# Mutations in a minibinder against RuvA

The target is the Holliday junction branch migration complex subunit RuvA from Malacoplasma penetrans.

Target sequence: MIEYIIGKISYKNNNYLILENNFKGYKLFMSDPNIFEENSSAKIFVYTKIFQNNKNNFLFEYYGFKTLREKIFFENLLTVNGIGPKTSLTILRNDLNLLKELIRNEDIESLSVLEGFTNKTALSIVSALSYKLKNERISEYNNDVNHSSINQQSNSYNPVPDLVSALKALGYKKNMIEKAINLLIPQLSNVSEDQISDLISQAIKIISDEAVTNKTTVS

Starting binder sequence: SRELFDGYIKRVNFVQGFMKDQLIEFLGSGDFSEESIKDFERRQQQLFDLMEKLYKRYLERVQ

All structures and binding effects here are computed predictions that would need testing by experiment.

## L54→F

Binder L54, in helix 2, grazes target E109, S110 and V113. With L54→F in place, predicted binding falls sharply. The variant has no reliable pose, and the larger ring may be hard to accommodate here. The starting design stays.

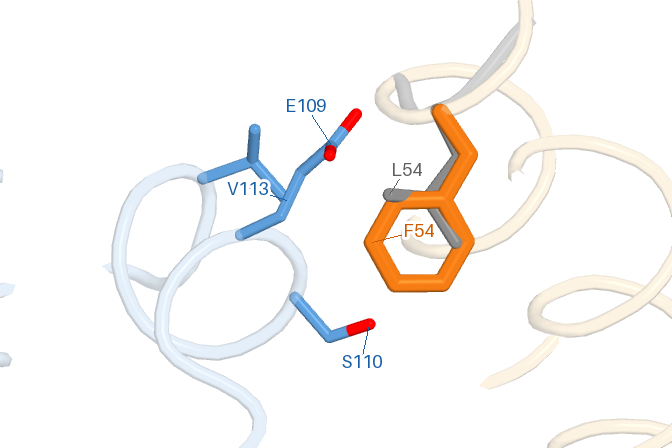
L54→F overlaid on the earlier pose near target E109, S110 and V113, with the old side chain gray, the new one orange and target residues blue. These views use one predicted model apiece and draw its polar contacts as dashes; a bond that most other predictions lack is treated as absent in the text.

## K20→V

Binder K20, in helix 1, forms a salt bridge with target E178. The modelled binding call for K20→V is a loss, and the mutation is dropped. No dependable pose emerges. Valine cannot form the bridge, but its poor helix propensity or nonpolar character could also be responsible.

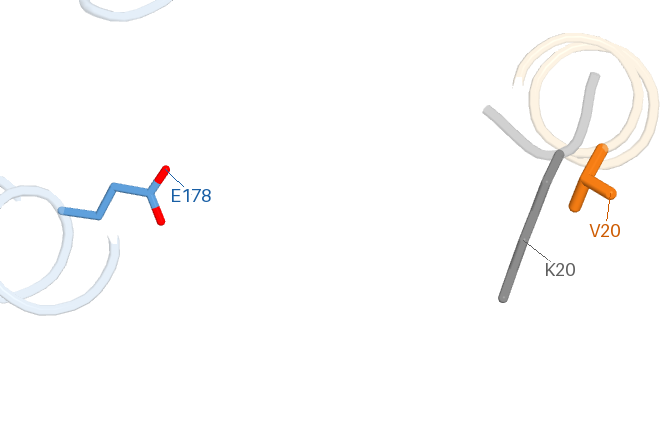
K20→V beside target E178.

## K20→E, R43→S and L47→K

Binder K20 pairs with target E178, while in helix 2 R43 pairs with target D95 and L47 rests against target L98. The form carrying K20→E, R43→S and L47→K is predicted to grip more tightly and becomes the best design so far.

S43 hydrogen-bonds to D95, and K47 takes over the salt bridge while still touching L98. Lysine plausibly suits this spot because it has both a hydrocarbon stem and a charged tip. Binder Q22 also gains a hydrogen bond to target N97. E20 sits near the like-charged E178, so that bridge appears dispensable, although no mutation can be credited individually.

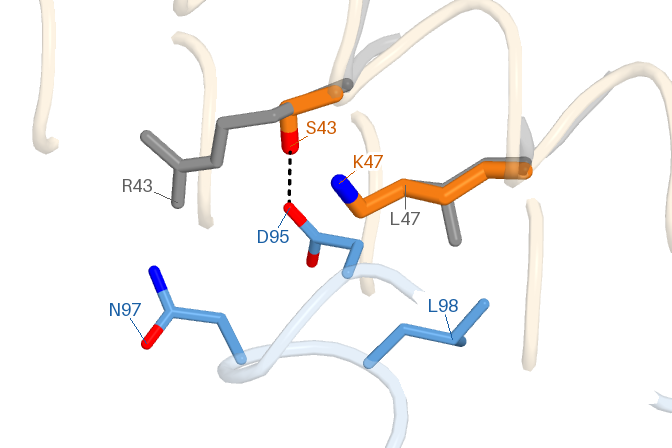
L47→K and R43→S with target D95, N97 and L98.

## F18→Y

Binder F18, in helix 1, lies against target N97, L98 and E101. The predicted change in binding for F18→Y is a decrease, so F18 stays. Tyrosine hydrogen-bonds to the N97 backbone but loses E101, and the binder's Q22–N97 hydrogen bond and R42–D32 salt bridge disappear. The new bond apparently does not repay these losses.

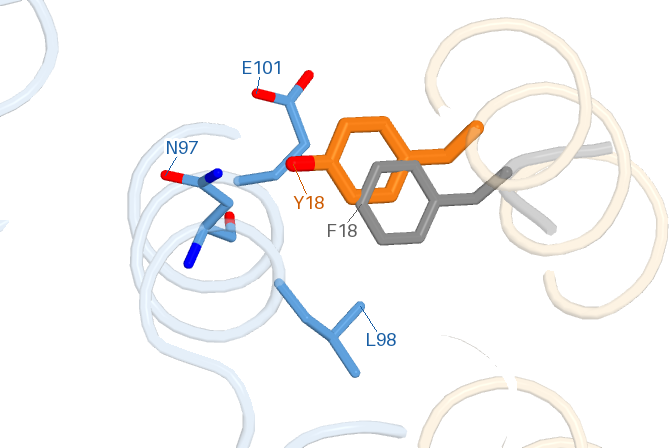
F18→Y with target N97, L98 and E101.

## L50→N

Binder L50, in helix 2, contacts target L98 and S110. Per the model, binding after L50→N moves steeply downward, and leucine is retained. The variant cannot be placed with confidence, probably because a polar amide is a poor partner for the nonpolar surface around L98.

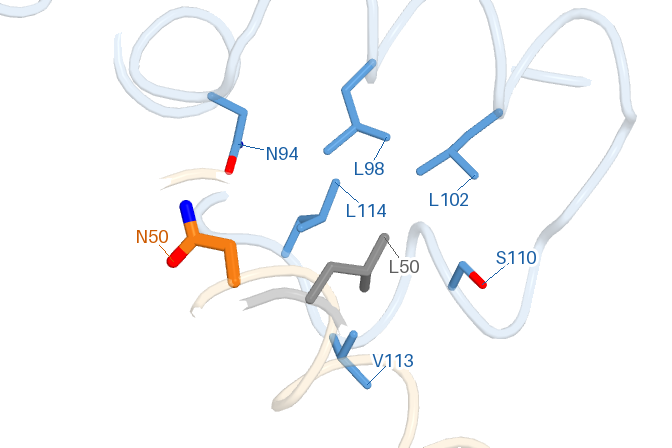
L50→N overlaid on the earlier pose, with target L98, S110 and neighbors.

## I37→L

Binder I37, in helix 2, sits against target I185. With I37→L in place, predicted binding drops steeply, and the mutation is discarded. No convincing pose is found. Since the two residues are isomers, side-chain shape may matter here as well as hydrophobicity.

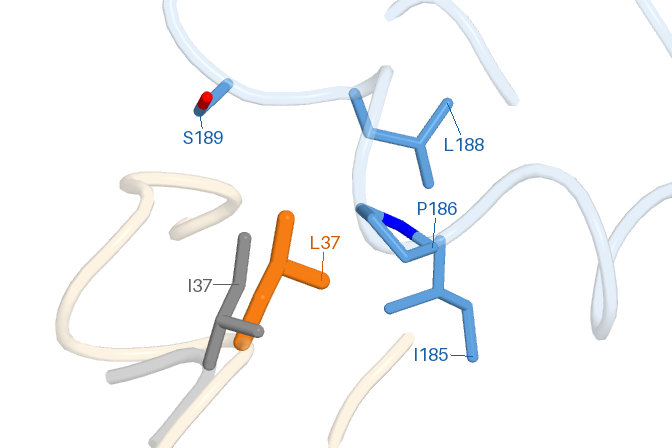
I37→L overlaid on the earlier pose, with target I185, P186, L188 and S189.

## F32→I

Binder F32, in the loop between the helices, touches target N158, P159, V160 and L188. The computed binding call for F32→I is a large loss, so F32 remains. The pose becomes uncertain, suggesting that a smaller, branched side chain cannot cover the surface spanned by the ring.

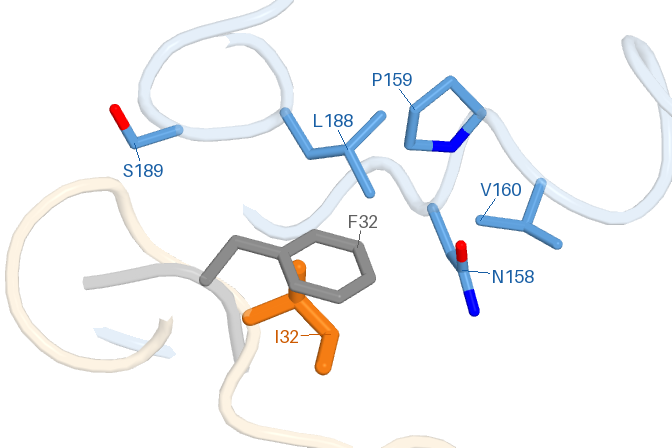
F32→I overlaid on the earlier pose, with target N158, P159, V160, L188 and S189.

## V15→L and Q46→M

Binder V15, in helix 1, has no persistent target contact. Binder Q46, in helix 2, lies against target N94 and D95 and hydrogen-bonds to the backbone of R93 and D95. The form with V15→L and Q46→M is predicted to hold the target more tightly and becomes the best design so far.

L15 just reaches target L98 and L102, and M46 stays against N94 and D95 without the hydrogen bonds. Binder F32 gains a backbone hydrogen bond to target S189, while binder R42 loses its bridge to target D32. Extra nonpolar contact may explain the gain, but neither mutation is tested alone.

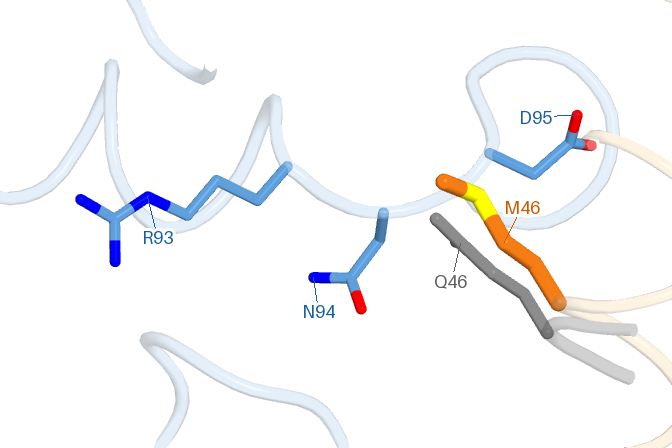
Q46→M with target R93, N94 and D95.

## I24→V and L54→F

Binder I24, in helix 1, brushes target E178, and binder L54 now rests on target V113. For I24→V with L54→F, the predicted change in binding is a decrease, and neither is kept.

V24 still brushes E178, and F54 touches S110 and V113. Binder R11 gains a salt bridge to target E109, but binder R57 loses one, and L50 leaves target L98. Together with the earlier L54→F result, this suggests that the ring disturbs its neighbors, though V24 may contribute.

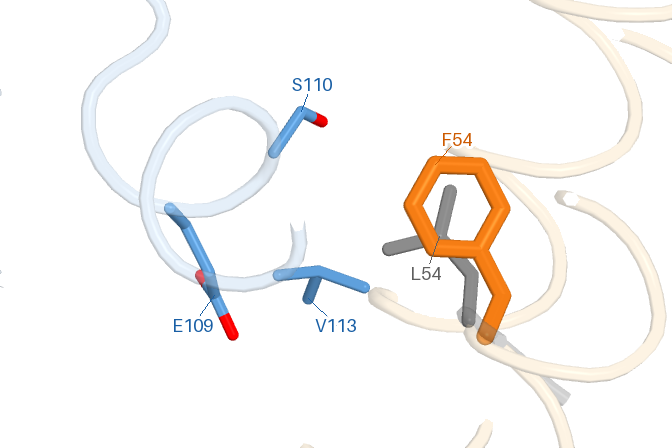
L54→F with target E109, S110 and V113.

## F18→L

Binder F18 still contacts target N97, L98 and E101. Per the model, binding after F18→L stays about level, and the best design so far is unchanged. Leucine keeps only E101 and the Q22–N97 hydrogen bond is lost, while binder R11 gains contact with target D107. The ring thus seems replaceable by a smaller nonpolar group.

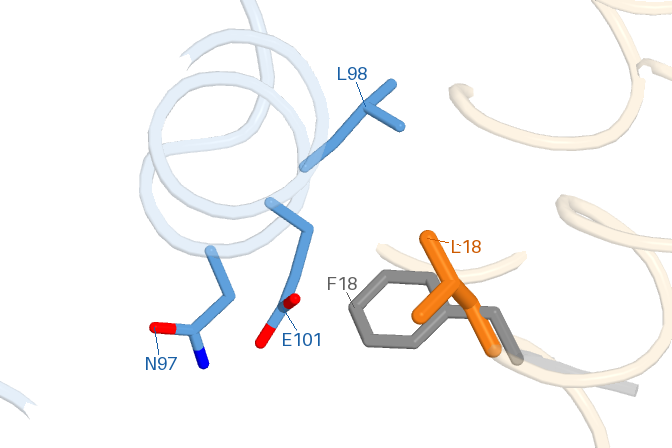
F18→L with target N97, L98 and E101.

## F18→Y and F32→I

Binder F18 lies against target N97, L98 and E101, while F32 touches target V160 and L188 and bonds through its backbone to S189. With F18→Y and F32→I in place, predicted binding falls sharply, and both are rejected.

Y18 again bonds to the N97 backbone as Q22 loses its hydrogen bond. I32 makes no lasting contact, and binder F26 and L27 both lose target I185. This suggests that F32 steadies the surrounding interface, and it agrees with each mutation's loss alone.

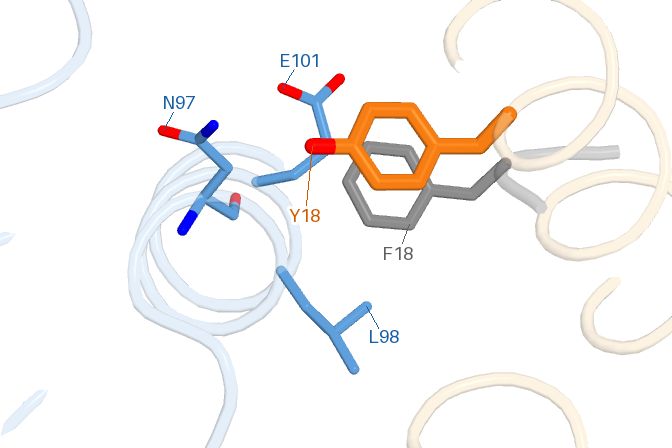
F18→Y with target N97, L98 and E101.

## F18→N and L27→Y

Binder F18 covers target N97, L98 and E101, and L27, in helix 1, nestles against target V160, I181 and I185. The modelled binding call for F18→N with L27→Y is a large loss, so neither carries forward. No trustworthy pose results. Asparagine removes nonpolar surface and tyrosine may crowd a hydrophobic site, but their effects cannot be separated.

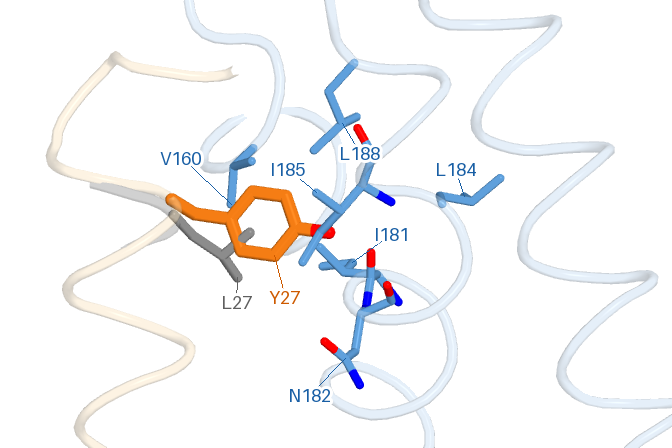
L27→Y overlaid on the earlier pose, with target V160, I181, I185 and neighbors.

## E34→P

Binder E34, at the start of helix 2, makes no sustained contact with the target. The E34→P form is predicted to grip more tightly and becomes the best design so far. P34 only skims target S189, which explains little. Proline often suits a helix's first turn and may stiffen the backbone near F32.

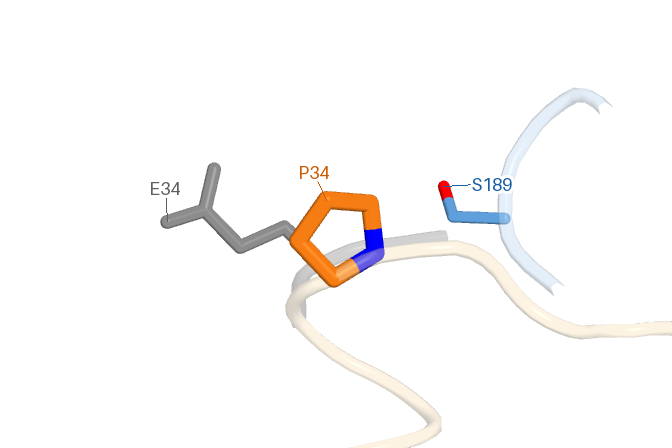
E34→P beside target S189.

## F48→V

Binder F48, in helix 2, has no regular partner on the target. The predicted change in binding for F48→V is an increase, making this the best design so far. V48 has no partner either, and binder E20 loses contact with target E178. The contacts do not clearly explain the gain.

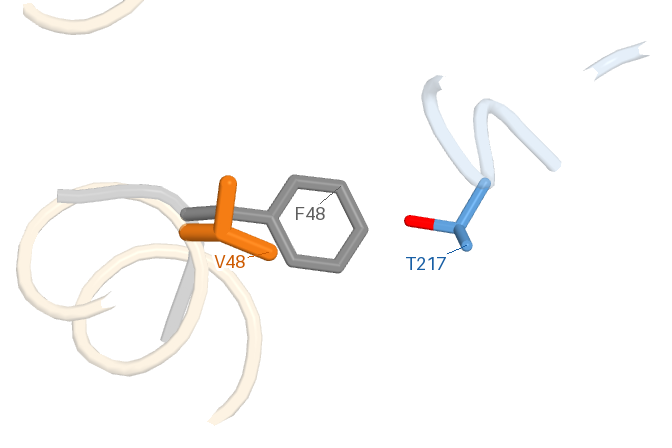
F48→V with target T217.

## F26→Y, D39→S and K47→Q

Binder F26, in helix 1, touches target I185, and D39, in helix 2, forms a salt bridge with target K66. Binder K47 bridges to target D95 and touches L98. Per the model, binding after F26→Y, D39→S and K47→Q moves far downward, and none is kept.

Y26 and Q47 retain their nonpolar contacts, but both salt bridges vanish. Binder E35 also loses K66, and F32 loses target N158 and P159. The missing charge pairs are a plausible cause, though no mutation is isolated.

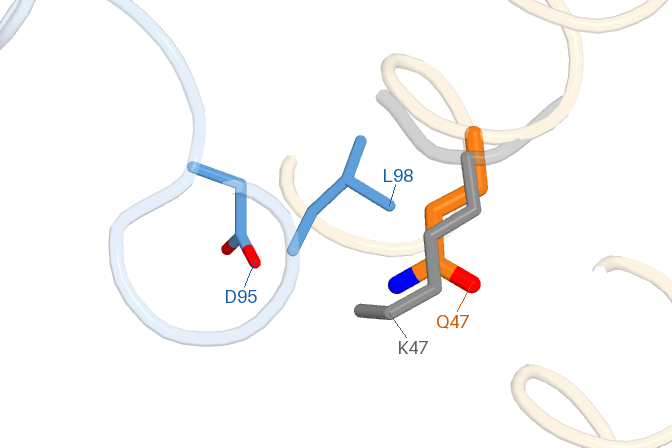
K47→Q with target D95 and L98.

## The final design and what the predictions favor

The best design overall carries V15→L, K20→E, E34→P, R43→S, Q46→M, L47→K and F48→V. It is predicted to bind far better than the starting design, with a confidently modelled interface.

Final binder sequence: SRELFDGYIKRVNFLQGFMEDQLIEFLGSGDFSPESIKDFERSQQMKVDLMEKLYKRYLERVQ

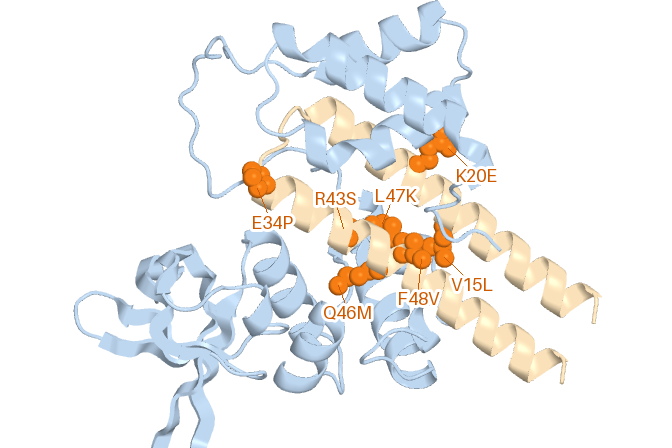
The final complex, with the target pale blue, the binder pale orange and the changed side chains as orange spheres.

The predictions favor nonpolar contact with two target regions. Around target V160, I185 and L188, they favor an aromatic ring at binder position 32 and isoleucine at 37, alongside F26, L27 and F40. Around target L98 and V113, they favor leucine at binder positions 50 and 54, with phenylalanine or leucine at 18.

The best design adds complementary charges: binder K47 for target D95, E35 and D39 for target K66, and R11, R57 and R61 for target D107 and E109. Away from the main contacts, P34 and V48 each improve predicted binding, whereas L15, E20, S43, M46 and K47 are supported only in combination.

The predictions disfavor binder F54, Y18, N50, V20, I32 and L37. On this target, even a conservative substitution or an added hydrogen bond can lower predicted binding.